Interviewer: What surface does this nanobody cover on its target, the thiamine biosynthesis protein ThiS from Planctomycetaceae? Here are the sequences.

Target: MPRVCFTPNLQKLIEIHEYSVQGETVAAALDEVFARQPELRSYILDDQKRLRRHINIFLDGELARGTEPLKTPVGMDTEIYVMQALSGG

Starting nanobody: QVQLVESGGGLVQPGGRLRLSCAASGFTFKIFQTQWYRQSPGTERELVAAIVSGSDKTDYGDSVKGRFTISRDNAKTTVYLEMNSLKPEDTATYYCSAIARIDEYWGRGTQVTVSS

Designer: It covers a hydrophobic strand surface formed by ThiS F58, Y81 and M83, a short helix carrying P8 and Q11, a loop around E62, and the tail around L86. Every structure and binding effect here is computed rather than measured.

Interviewer: How does the starting design meet that surface?

Designer: Numbering sequentially along each chain, its CDR1 sets F32 on the strands, CDR2 cradles target L86, and CDR3 reaches the helix. Each candidate carries swaps in the template, meaning the best nanobody so far.

Interviewer: What does Q33Y/A50F do?

Designer: It is predicted to destabilize the complex greatly. In the template, Q33 of CDR1 touches target M83 and hydrogen-bonds to the backbone of target L86, which A50 of CDR2 also contacts. Two aromatic rings may crowd the tail, but the candidate cannot be placed reliably.

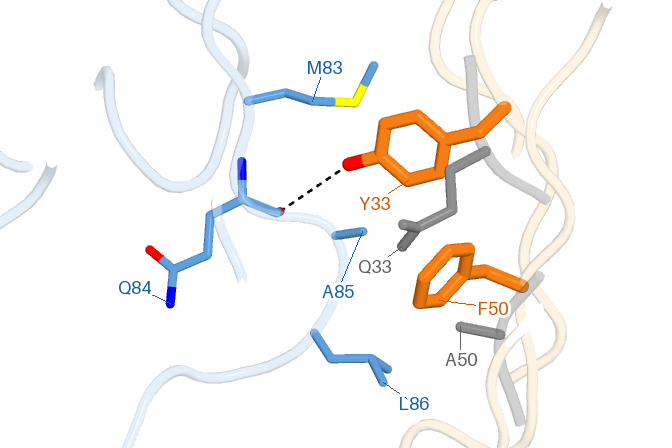
Q33Y/A50F is shown with old side chains gray, new ones orange, and target M83, Q84, A85 and L86 blue. Throughout, dashed lines are the polar contacts of just the one model drawn; the text goes by what most predictions agree on, which may be fewer bonds.

Interviewer: And Q33M/V52I?

Designer: Affinity is expected to fall sharply, and the binding geometry is uncertain. Methionine cannot reproduce glutamine's side-chain hydrogen bond to the target backbone, while isoleucine adds bulk where V52 of CDR2 meets target L86. Either could be responsible.

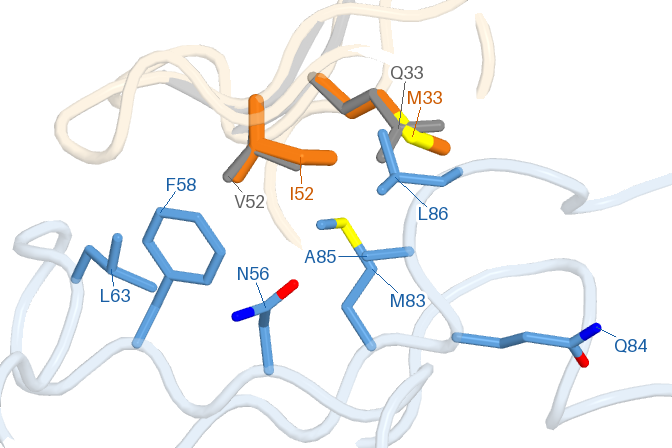
Q33M/V52I is laid onto the template's pose near target F58, M83 and L86.

Interviewer: What about G54P/I99L?

Designer: Strong destabilization is predicted, with no dependable structure. The backbone of binder G54 hydrogen-bonds to target R65, and proline could distort that part of CDR2. In CDR3, I99 rests against target T7, P8 and M83, where leucine's different branching may fit poorly.

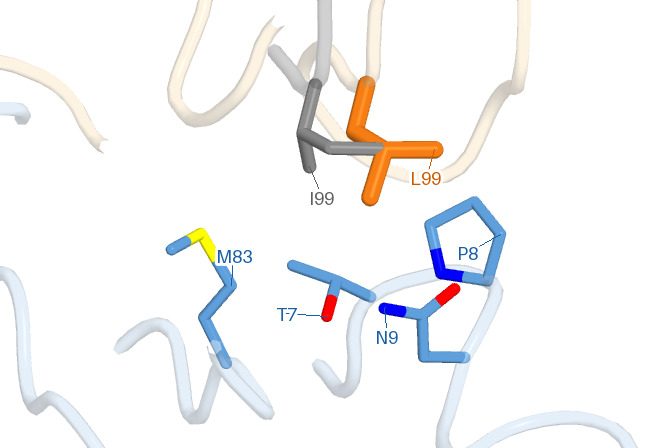
I99L appears with target T7, P8, N9 and M83.

Interviewer: How does R101L/I102F fare?

Designer: It is expected to reduce affinity substantially. Both original CDR3 residues lean on target Y81, and the backbone of I102 bonds to target Q11. Greasier side chains might seem suited to a tyrosine, but no trustworthy arrangement emerges to show where they go.

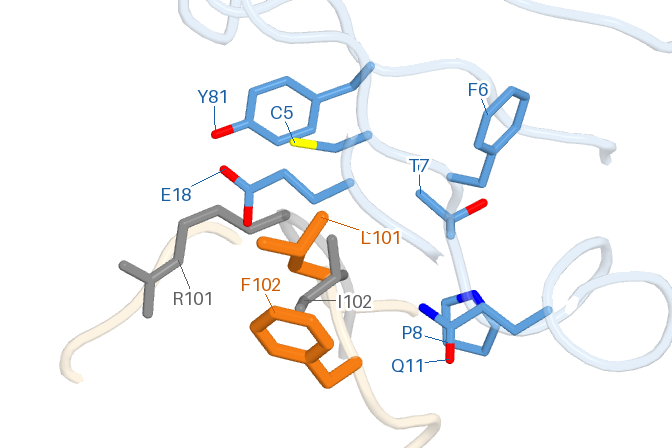
R101L/I102F is shown beside target Q11 and Y81.

Interviewer: What happens with G54A/K57E?

Designer: This pair is predicted to stabilize the complex, and it becomes the template. A54 keeps the backbone bond to target R65 and adds contact with target L63. Also in CDR2, K57 only grazes target R53, N56 and L86, whereas E57 settles against L86. Binder K30 shifts its packing from target G61 to E62. The added methyl may help, as may removing a positive charge near an arginine, but their effects are not separated.

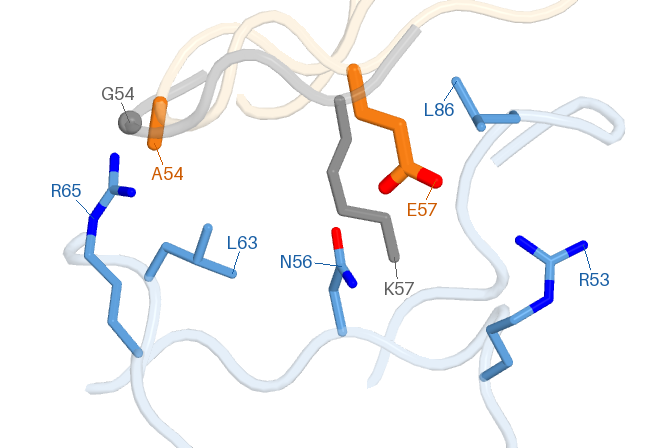
G54A/K57E appears among target R53, N56, L63, R65 and L86.

Interviewer: And I99L/E104D?

Designer: A large loss of affinity is expected. In the template, I99 contacts target T7, P8, M83 and G89, and E104 of CDR3 touches P8. Both swaps conserve chemistry but alter shape or reach, which may matter here, though the new contacts are unresolved.

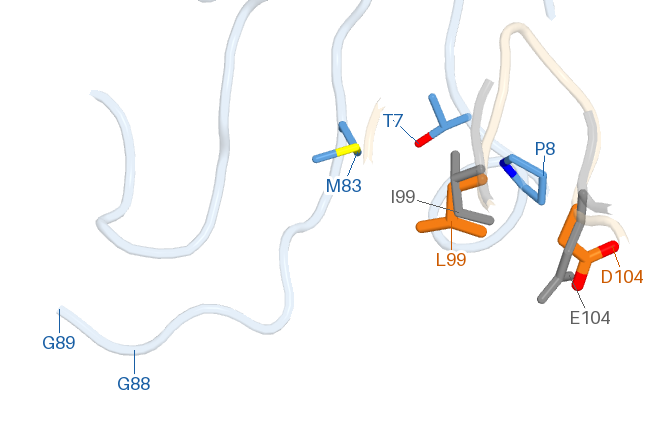
I99L/E104D is shown with target T7, P8, M83, G88 and G89.

Interviewer: What comes of K30R/I102H?

Designer: It is predicted to destabilize the complex severely, leaving its placement unclear. K30 in CDR1 forms a salt bridge with target E62, and arginine keeps the charge with different geometry. Histidine puts a ring where binder I102 meets target Y81. Neither can be blamed alone.

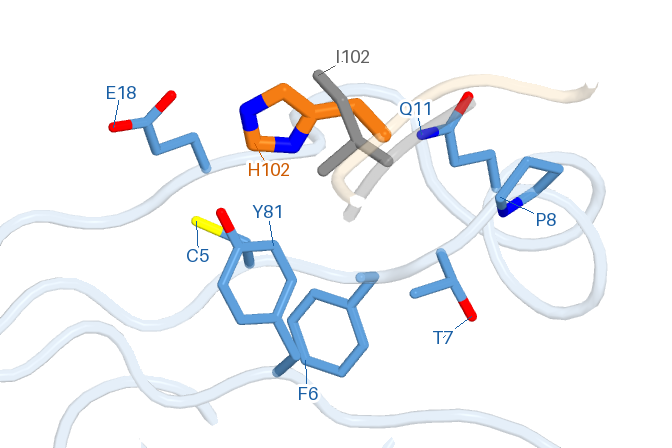
I102H appears near target Q11 and Y81.

Interviewer: How about A50F/D103T?

Designer: Expected affinity drops steeply, without a reliable pose. D103 in CDR3 only brushes target P8, while binder A50 sits directly against target L86. Both candidates containing A50F fare badly, suggesting little room there, although neither isolates it.

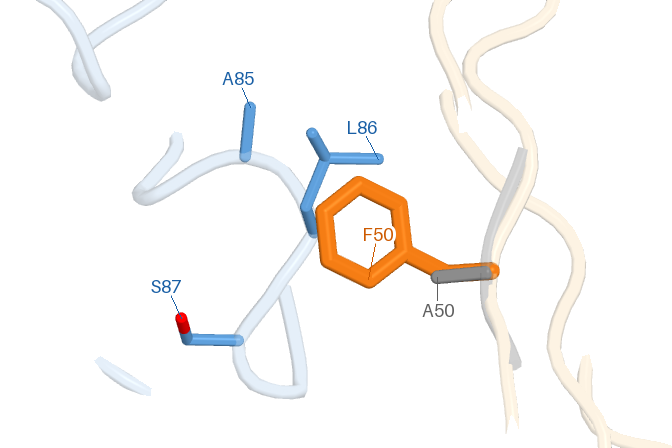
A50F is overlaid on the template's pose beside target A85, L86 and S87.

Interviewer: What does Q35N/V52M do?

Designer: It is predicted to destabilize the complex markedly. Binder M52 reaches target F58 as well as L86, but shortening Q35 in CDR1 loses its hydrogen bond to the target G88 backbone. Binder Q33 now touches L86 without bonding to it, framework L47 leaves target S87, and binder A54 leaves target L63. The added packing apparently cannot make up for a disturbed hold on the tail.

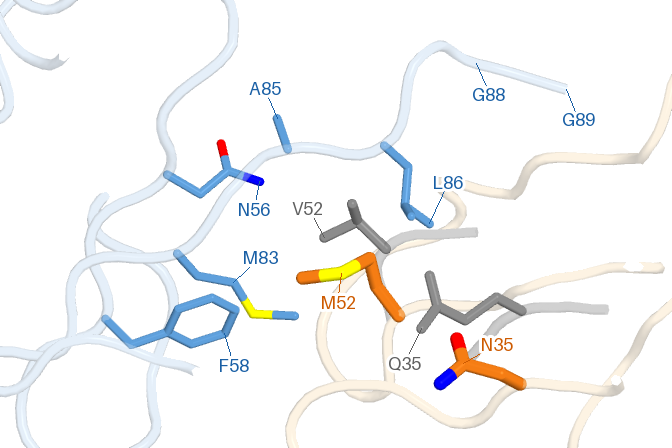
Q35N/V52M is shown with target F58, L86 and G88.

Interviewer: And E57F/I99L?

Designer: This is expected to reduce affinity greatly, and no clear binding mode appears. A ring replaces the glutamate beside target L86, and leucine again replaces the isoleucine between the target's helix and tail. I99L now accompanies large losses with three different partners, making it a suspect.

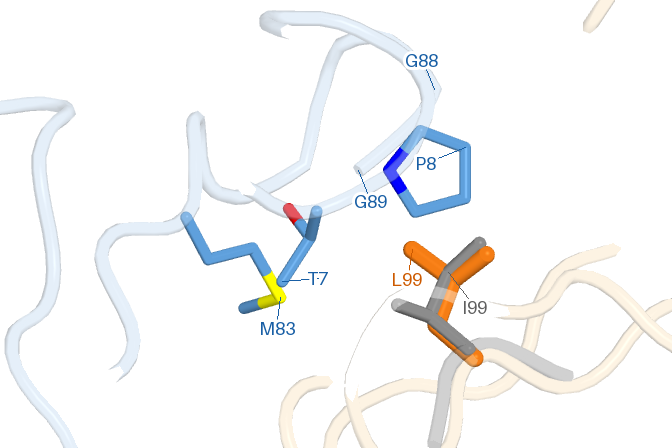
I99L is superimposed on the template's pose near target T7, P8, M83 and G89.

Interviewer: What about E57D/I102T?

Designer: It is expected to enhance affinity, and both swaps carry forward. Binder T102 keeps the backbone bond to target Q11 and the contact with Y81, while the shorter D57 only skims target L86. Threonine retains isoleucine's beta branching, which may preserve the fit, but the contacts do not explain the gain.

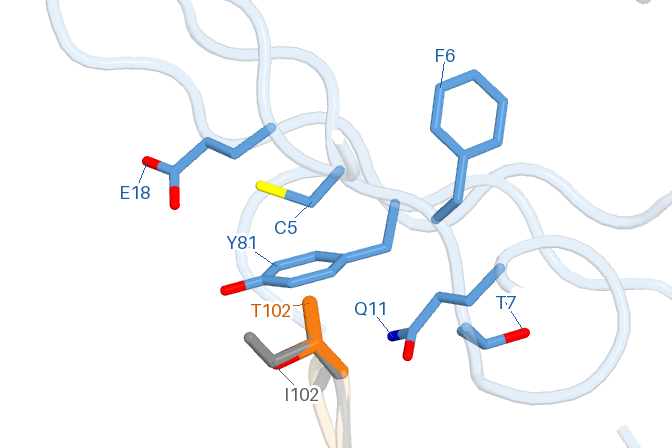
I102T appears beside target Q11 and Y81.

Interviewer: How does T102N/E104M fare?

Designer: The prediction is a much less stable complex, of uncertain geometry. Asparagine stays polar but gives up beta branching beside target Y81, and methionine removes a charge at the fringe of target P8 and G88. Either might unsettle CDR3.

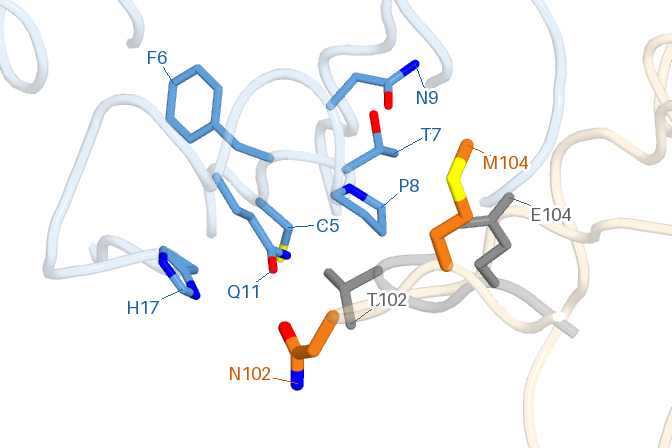
T102N/E104M is shown near target P8, N9 and Q11.

Interviewer: And I51W/A54V?

Designer: These are predicted to destabilize the complex heavily. Binder I51 hardly reaches target L86, so tryptophan might instead disrupt CDR2 itself. Valine may be too large where A54 meets target L63 and R65. No firm structure settles the question.

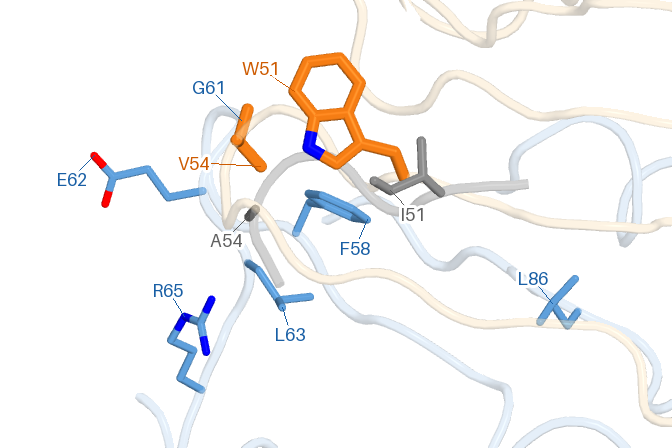
I51W/A54V appears with target L63, R65 and L86.

Interviewer: What happens with F32L/A54V?

Designer: Affinity is expected to be far lower, again without a credible placement. Binder F32 spans target T7, F58, G61, Y81 and M83, a patch leucine probably cannot cover. Crowding by valine near target L63 could also contribute.

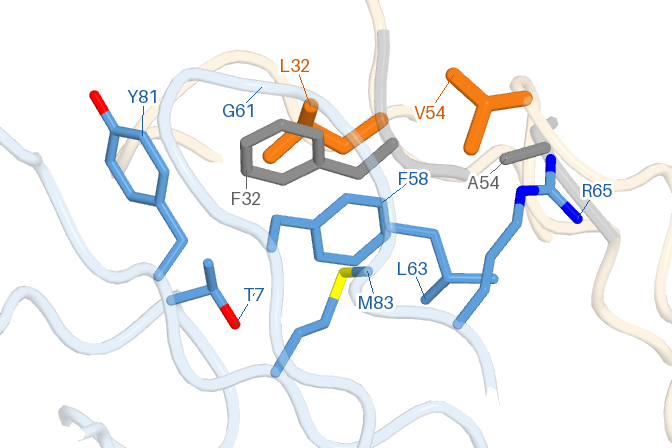
F32L/A54V is shown against target F58, L63, R65, Y81 and M83.

Interviewer: What about S53L/E104K?

Designer: The pair is predicted to stabilize the complex and becomes the template. Binder E104 has only glancing contact with target P8 and G88, whereas K104 hydrogen-bonds to the G88 backbone. Lysine can donate to a carbonyl, and its charge may suit the nearby C-terminus. Position 53 in CDR2 makes no lasting target contact either way, though an indirect contribution remains possible.

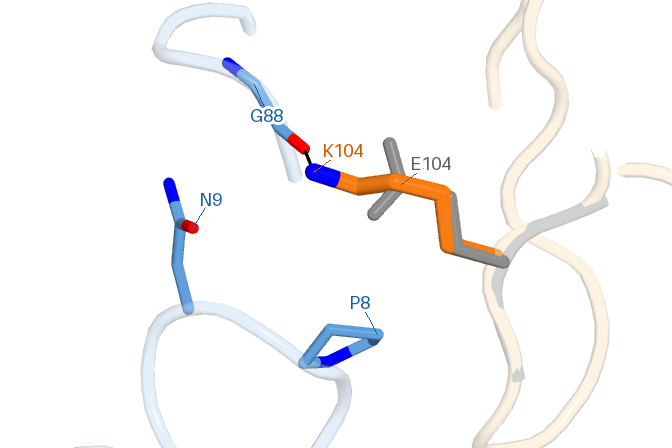
E104K appears with target P8, N9 and G88.

Interviewer: And F32L/D57E?

Designer: It is expected to reduce affinity sharply. Binder L32 keeps target F58 and M83 but loses T7, G61 and Y81, and binder I99 loses M83. E57 regains contact with target L86. Since an earlier template accommodates E57, the missing ring is the likelier cause.

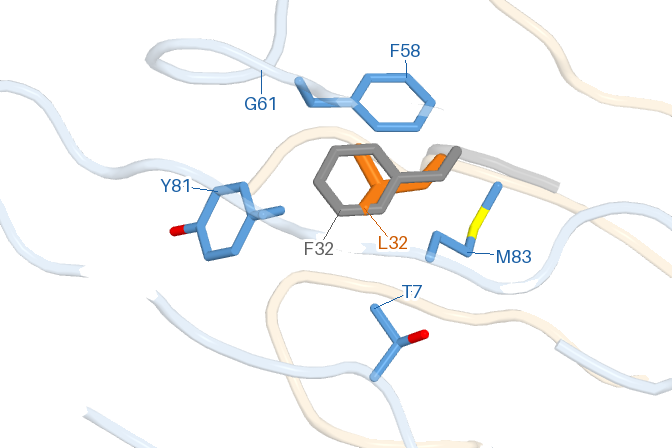
F32L is shown among target T7, F58, G61, Y81 and M83.

Interviewer: What does V52M/D103W do?

Designer: Major destabilization is predicted. Binder M52 extends beyond target L86 to N56, F58, M83 and A85, while W103, like the aspartate, scarcely meets target P8. Binder Q33 gains packing against L86, but Q35 loses its bond to the target G88 backbone. Both V52M candidates lose that bond, hinting that it matters more than extra hydrophobic contact.

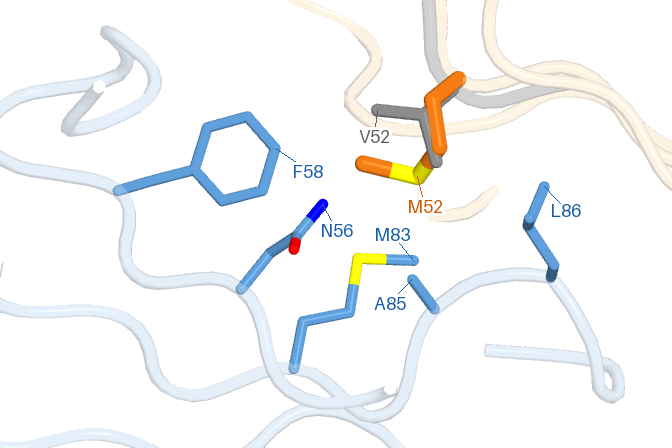
V52M appears with target N56, F58, M83, A85 and L86.

Interviewer: Which design comes out best overall?

Designer: The one carrying S53L/G54A/K57D/I102T/E104K. It has a confidently modelled interface and is predicted to form a far more stable complex than the start.

Its sequence is: QVQLVESGGGLVQPGGRLRLSCAASGFTFKIFQTQWYRQSPGTERELVAAIVLASDDTDYGDSVKGRFTISRDNAKTTVYLEMNSLKPEDTATYYCSAIARTDKYWGRGTQVTVSS

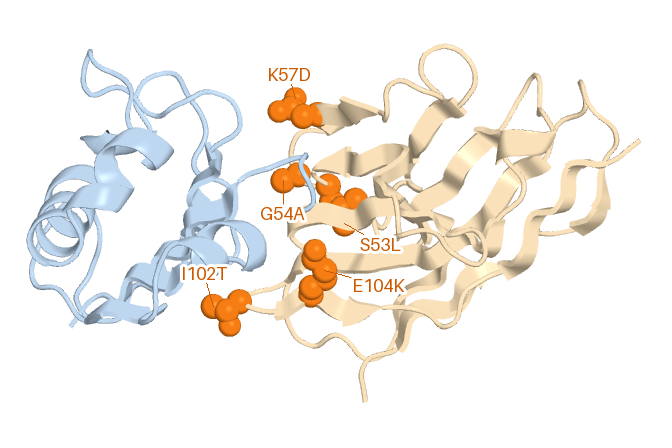
The whole complex shows ThiS in pale blue and the nanobody in pale orange, with side chains that differ from the start as orange spheres.

Interviewer: So what does this target want from a binder?

Designer: The predictions favor aromatic F32 across the strands, beta-branched I99 between helix and tail, and K30 paired with target E62. Binder R101 and T102 lie against target Y81, with the T102 backbone bonded to target Q11.

Along the tail, they favor long hydrogen-bond donors, with binder Q33 reaching the backbone of target L86, and Q35 and K104 that of target G88. In CDR2 they favor compact A50 and V52 around target L86, alanine at 54 beside target L63, and an acidic residue at 57.

Because the swaps come in pairs, these individual preferences are inferences. Still, the predictions argue against bulk at binder positions 50, 52 and 54, rings at 102, leucine at 32 or 99, and trading the tail's hydrogen bonds for more hydrophobic contact.